# Fitting a minibinder to an XRE family transcriptional regulator

This site asks a binder to cover leucine, valine and aromatic side chains while accommodating the lysines, glutamines and exposed backbone around them. Burying a nonpolar surface is generally favorable, but a polar group stripped of water needs a new partner. The target is an XRE family transcriptional regulator from the Microgenomates group, or possibly one domain of it.

Target sequence: MDKKEWEVQAKKFGRKLAMLRTERKVTQEDLSWGMQVDRTYISLLERGLRNPTLKRLWQISKVLKVPLTELVKF

Starting minibinder, 82 residues: SDEPVIRALARMVDASSDDELFNRLAGMLRDGYALYFVYAFASIRDADRARRLHRRLRAYLRDDEDRAGLDFLAREIMRALS

Co-folded model of the target and the binder:
């Protein structure tokens, strides 16, 4: 995979995550607490500066109550 | 979604043998490309194939939470294929 392509996908995921979180009135701090990660990690994800692991995608899905397959549809 | 990368991953899945697909999926997880992993795994169109890959990938993973995430994804895919 081209590094530029994964950066594009990471940014699209980050925007989708911010949208889903905000729609559900969940703060970055709320999400980080639910996932047991630092809020900085959530900020990096939403800015497309971090790739989530499978574990983190699952945790987000549980906290936001969104199917994992829907979470990654942009 | 009609993202070009998603279509390319779907074509790769359809063109790959089970062994080739396993190696590519495991590589995506090892290399930190979980988004591509989800796209590719979700593009499997045969339930028996999805079950076989799920079992192999589960055995490959070493983190219980990664396994839980894989199991959750596999359930979503199996439901969609039923």
């Amino acid at each position: 995979m081209d590094k530029k392509e994964w950066e594009v996908q990471a940014k699209k995921f980050g925007r989708k995550l911010a949208m889903l979180r905000t729609e559900r009135k969940v703060t970055q701090e709320d999400l980080s607490w639910g996932m047991q990660v630092d809020r900085t990690y959530i900020s990096l994800l939403e800015r497309g500066l971090r790739n989530p692991t499978l574990k983190r995608l699952w945790q987000i899905s549980k906290v936001l109550k969104v199917p994992l397959t829907e979470l990654v549809k942009f | 979604s009609d993202e070009p990368v998603i279509r390319a991953l779907a074509r790769m899945v359809d063109a790959s043998s089970d062994d080739e697909l396993f190696n590519r999926l495991a590589g995506m997880l090892r290399d930190g490309y979980a988004l591509y992993f989800v796209y590719a795994f979700a593009s499997i169109r045969d339930a028996d194939r999805a079950r076989r890959l799920h079992r192999r990938l589960r055995a490959y993973l070493r983190d219980d939470e990664d396994r839980a995430g894989l199991d959750f994804l596999a359930r979503e895919i199996m439901r969609a294929l039923s």

The binder engages mainly through helices 3 and 5. Each step compares a variant with the parent, the best design so far. All structures and binding outcomes here come from computation, not measurement.

## 1. L35M

L35M scores level with the parent and is not kept. In helix 3, Leu35 touches target Phe13, Pro52, Leu57 and Val72. The more flexible methionine gives up Leu57 and reaches target Gln9 and Asn51, apparently an even trade.

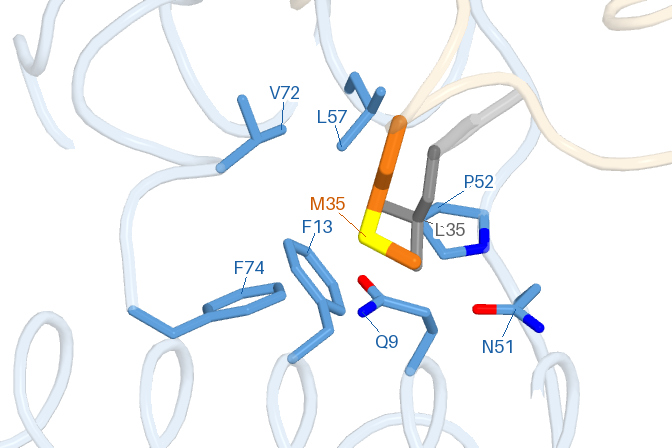
L35M, with the old side chain gray, the new one orange and target residues, including Phe13, Pro52, Leu57 and Val72, blue. In every panel, a dashed line is a polar contact in that particular model; the text goes by what most predictions agree on, which may be fewer bonds.

## 2. E3Q

E3Q is predicted to be harmless but no help, so the parent stays. Glu3 in helix 1 forms a salt bridge with target Lys12, whereas glutamine finds no lasting partner. The ion pair seems to contribute little, as is common where water competes.

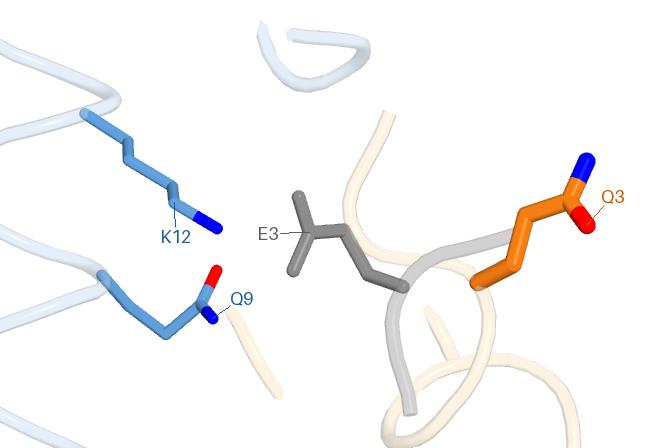
E3Q with target Gln9 and Lys12.

## 3. F37V

The predicted effect of F37V is neutral, and it is set aside. Shrinking this helix 3 residue removes its contact with target Leu54. Binder Ala34 now meets that leucine, which may compensate.

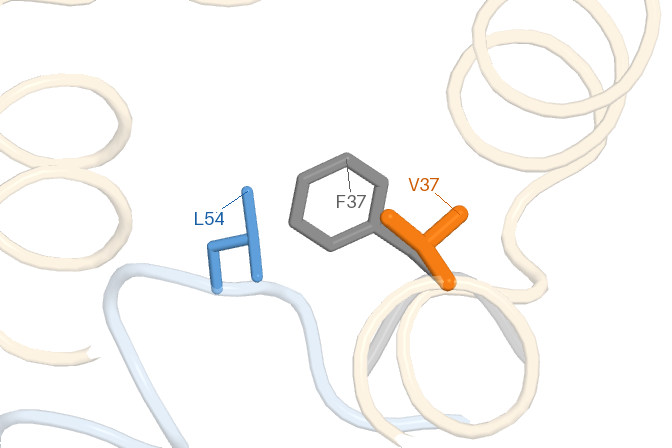
F37V with target Leu54.

## 4. E76P

The E76P variant is expected to be a far weaker binder and is rejected. Glu76 in helix 5 rests against target Pro67 and Leu68, and hydrogen bonds to the backbone of Leu68 and Thr69 and to the Thr69 side chain. Proline cannot supply these bonds and tends to distort helices. Either could explain the drop, but the variant cannot be placed reliably on the target.

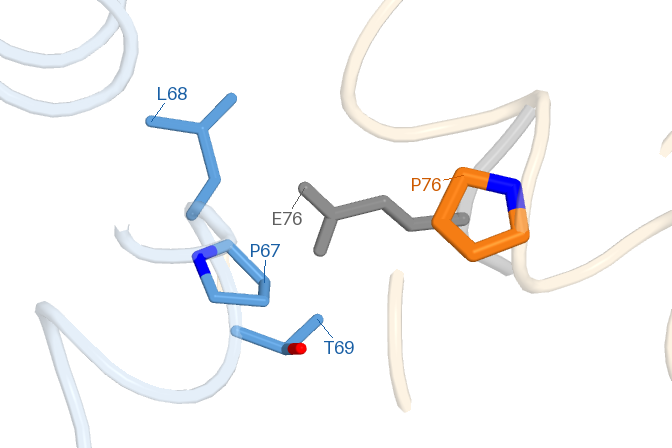
E76P with target Pro67, Leu68 and Thr69.

## 5. V38M+E65K

V38M+E65K scores far below the parent and is dropped. In helix 3, Met38 keeps valine's contacts with target Leu68 and Val72 and adds Leu57. In helix 5, Lys65 stays against target Lys55 but loses glutamate's contact with Trp58 and hydrogen bond to Gln59. Crowding by methionine and repulsion between the lysines are both plausible, and this step cannot separate them.

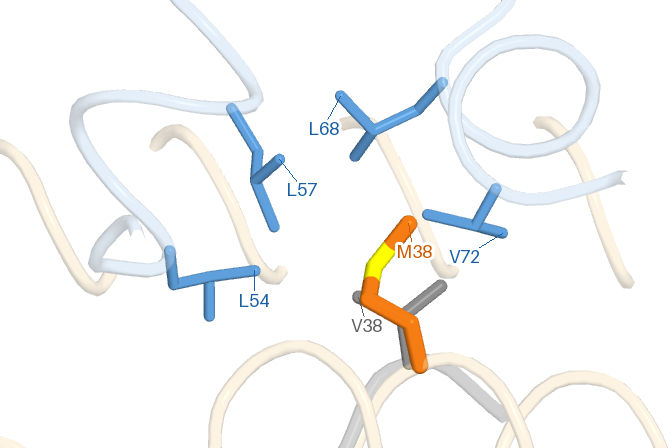
V38M with target Leu54, Leu57, Leu68 and Val72.

## 6. D2N+E65Q

D2N+E65Q gives a better predicted binder, which becomes the parent. Loop residue Asp2 has no stable contact, but Asn2 lies against target Phe74 and hydrogen bonds to the backbone of Val72 and Phe74. Its amide can donate hydrogen bonds, which a carboxylate cannot.

Gln65 still touches target Lys55 and Trp58, though the bond to Gln59 disappears, as does binder Glu3's salt bridge. Neither mutation can be credited alone, but position 65 evidently can do without a negative charge.

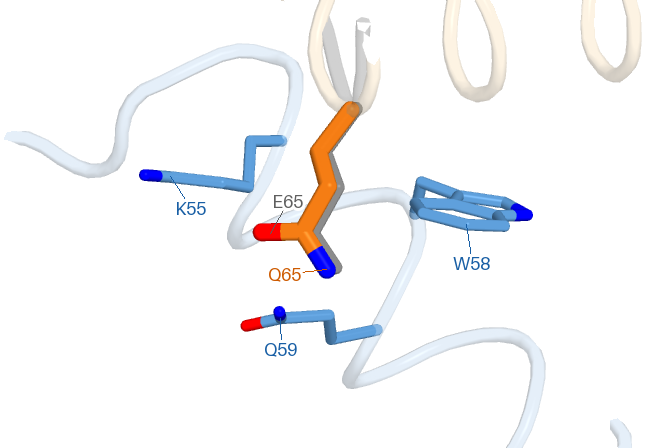
E65Q with target Lys55, Trp58 and Gln59.

## 7. G32N

G32N scores about the same as its new parent and is not adopted. The loop glycine grazes target Trp6 and Asn51, and asparagine only brushes Asn51, Pro52 and Thr53. The added amide appears to find no firm partner.

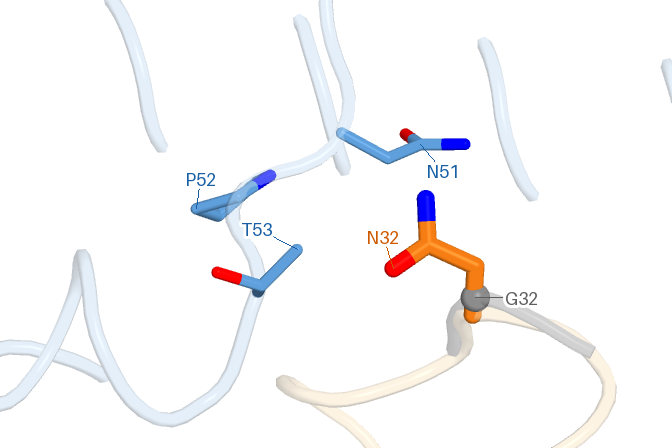
G32N with target Asn51, Pro52 and Thr53.

## 8. Y33R

Y33R is predicted to be harmless, without displacing the parent. Both side chains at this loop position lean on target Met1 and Trp6. Arginine's long chain and flat guanidinium may stand in for the ring.

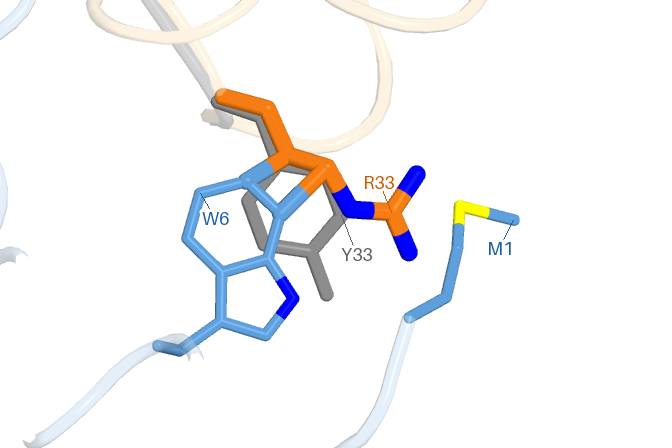
Y33R with target Met1 and Trp6.

## 9. D66E

D66E has a neutral predicted effect, so Asp66 stays in helix 5. The longer glutamate keeps the hydrogen bond to the backbone of target Lys55, adds one to Thr53 and touches Leu54 and Lys55. However, binder Asp63 loses its salt bridge to that lysine, perhaps offsetting the gains.

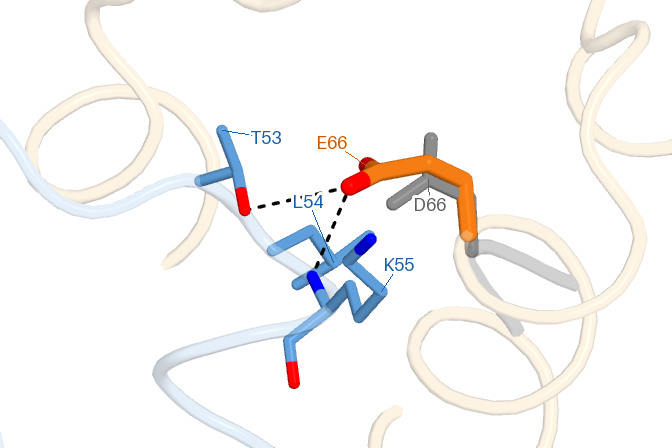
D66E with target Thr53, Leu54 and Lys55.

## 10. D31E

The D31E variant is expected to bind much like the parent and is not kept. Neither acid at this helix 2 position makes a persistent target contact, and the charge is unchanged.

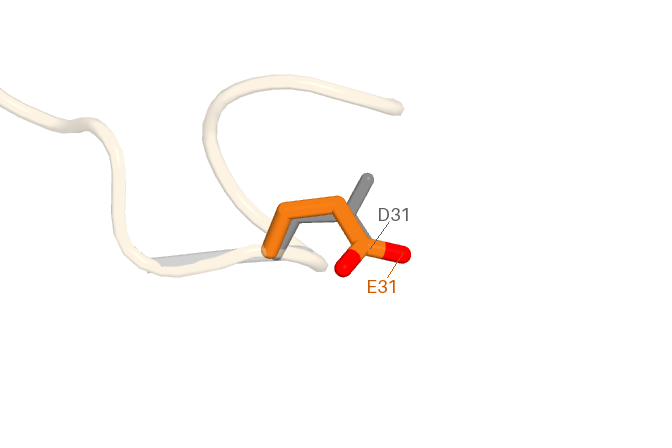
D31E, with no target residue near enough to draw.

## 11. F72Q

F72Q is predicted to be helpful and is carried forward. In helix 5, glutamine contacts target Trp58 and Leu68, as phenylalanine does. Elsewhere, binder Leu35 reaches target Gln9 and binder Gln65 bonds to target Gln59, while binder Val38 and Leu73 lose target Leu68.

The Gln59 bond also appears in steps 7, 8 and 10 without benefit, so the contacts do not clearly explain the gain. A smaller, polar side chain may simply suit this spot near target Ser61 and Lys62.

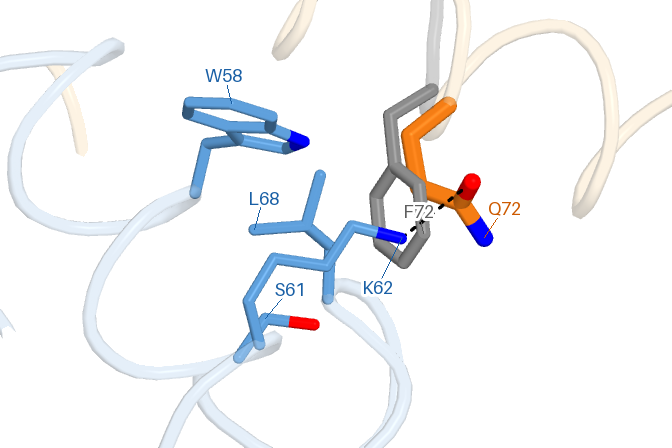
F72Q with target Trp58, Ser61, Lys62 and Leu68.

## 12. V38I

V38I scores on a par with the parent, which is retained. Isoleucine, like valine in this parent, touches target Val72, so the extra carbon finds no new partner. Nearby, binder Tyr39 exchanges its hydrogen bond to target Gln9 for one to the Val72 backbone.

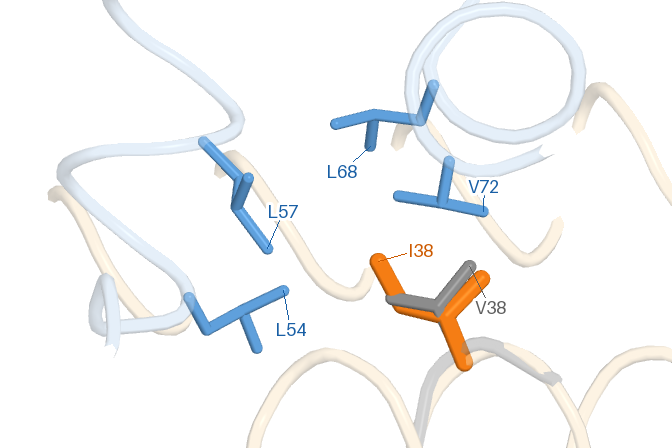
V38I with target Leu54, Leu57, Leu68 and Val72.

## 13. A74F+R79E

The predicted effect of A74F+R79E is negligible, and neither mutation is kept. Both helix 5 positions lack sustained target contact before and after, which probably explains why added bulk and a reversed charge are tolerated together.

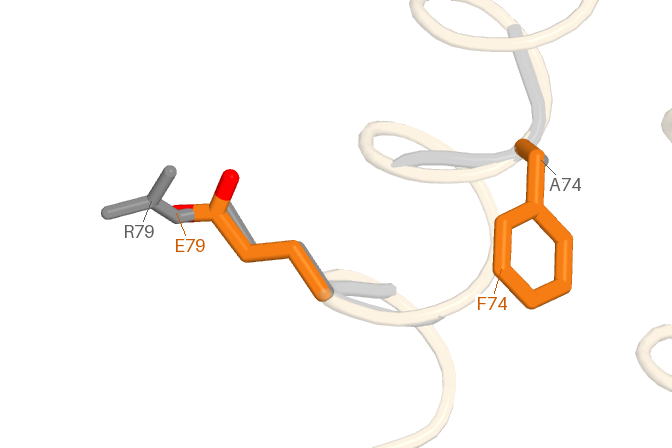
A74F+R79E, with no target residue within drawing range.

## 14. Y39M

The Y39M variant is expected to be a stronger binder and becomes the parent. Tyr39 in helix 3 touches target Val72 and hydrogen bonds to Gln9. Methionine gives up that bond and settles against target Val72 and Phe74, while binder Val38 and Leu73 regain target Leu68. A flexible, nonpolar chain may fit this patch better, even though binder Leu35 loses target Gln9 and Val72.

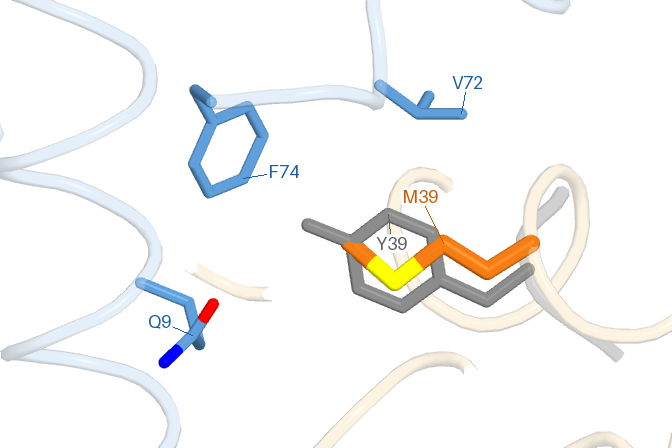
Y39M with target Gln9, Val72 and Phe74.

## 15. G69W

G69W is predicted to be very harmful and is discarded. Gly69 in helix 5 only skims target Leu54, Trp58 and Leu68. Tryptophan presses against target Leu54, Lys55 and Trp58, but binder Gln65 loses its hold on the latter two, and binder Asp63 loses its salt bridge. The large ring probably wedges into a spot where the helix needs to approach closely.

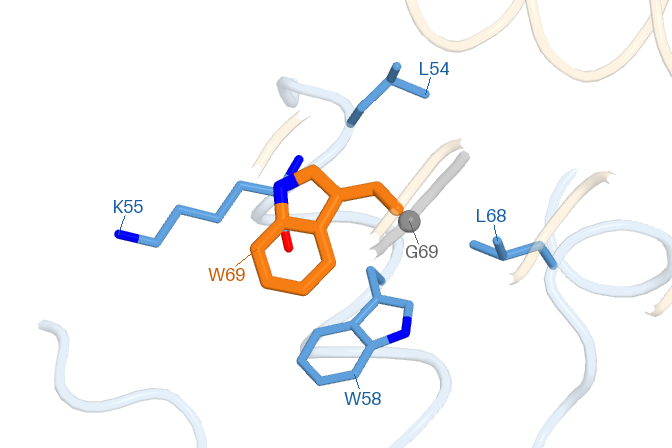
G69W with target Leu54, Lys55, Trp58 and Leu68.

## 16. L9A+D66T

L9A+D66T yields a comparable predicted binder, so the parent stands. In helix 1, Ala9 loses leucine's faint contact with target Met1. Thr66 trades the hydrogen bond to the target Lys55 backbone for contact with Leu54, and binder Asp63 again loses its salt bridge. New contacts, including a hydrogen bond from binder Gln72 to target Trp58, may balance these losses.

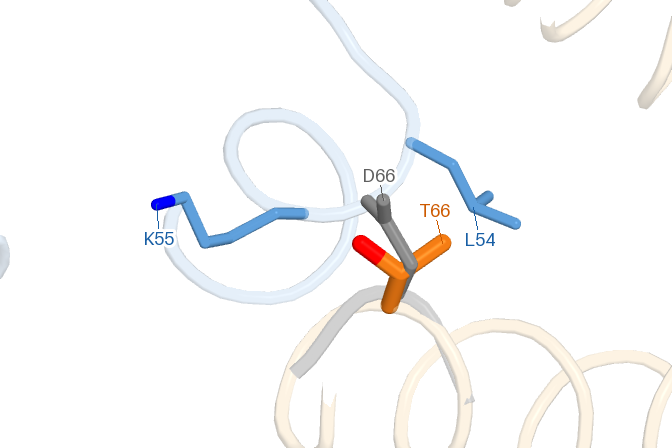
D66T with target Leu54 and Lys55.

## What the target wants

The best design carries D2N+E65Q+F72Q+Y39M. It scores far above the start, and its interface is modelled with confidence.

Final sequence: SNEPVIRALARMVDASSDDELFNRLAGMLRDGYALYFVMAFASIRDADRARRLHRRLRAYLRDDQDRAGLDQLAREIMRALS

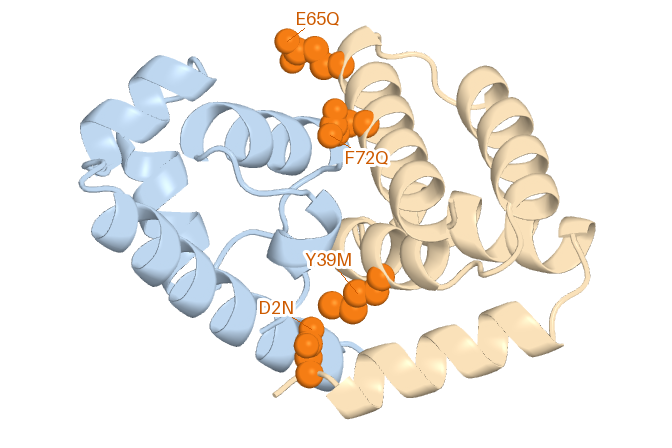
The final complex, with the target pale blue, the binder pale orange and side chains that differ from the start as orange spheres.

The predictions favor a nonpolar center on binder helix 3: Leu35 against target Phe13, Pro52 and Leu57, a compact Val38 against Leu68 and Val72, and a flexible Met39 against Val72 and Phe74. On helix 5, they favor Glu76 bonding to target Leu68 and Thr69, although proline is the only alternative tried there.

Around this center, the favored design uses neutral amides: binder Gln72 beside target Trp58 and, supported only as a pair, binder Asn2 at the target's C-terminal backbone and binder Gln65 beside target Lys55. Binder positions 3, 32, 33, 37 and 66 tolerate the substitutions tried, and extra contacts alone do not ensure a predicted gain.

The predictions argue against proline at binder position 76, a bulky ring at 69, and the combination of methionine at 38 with lysine at 65.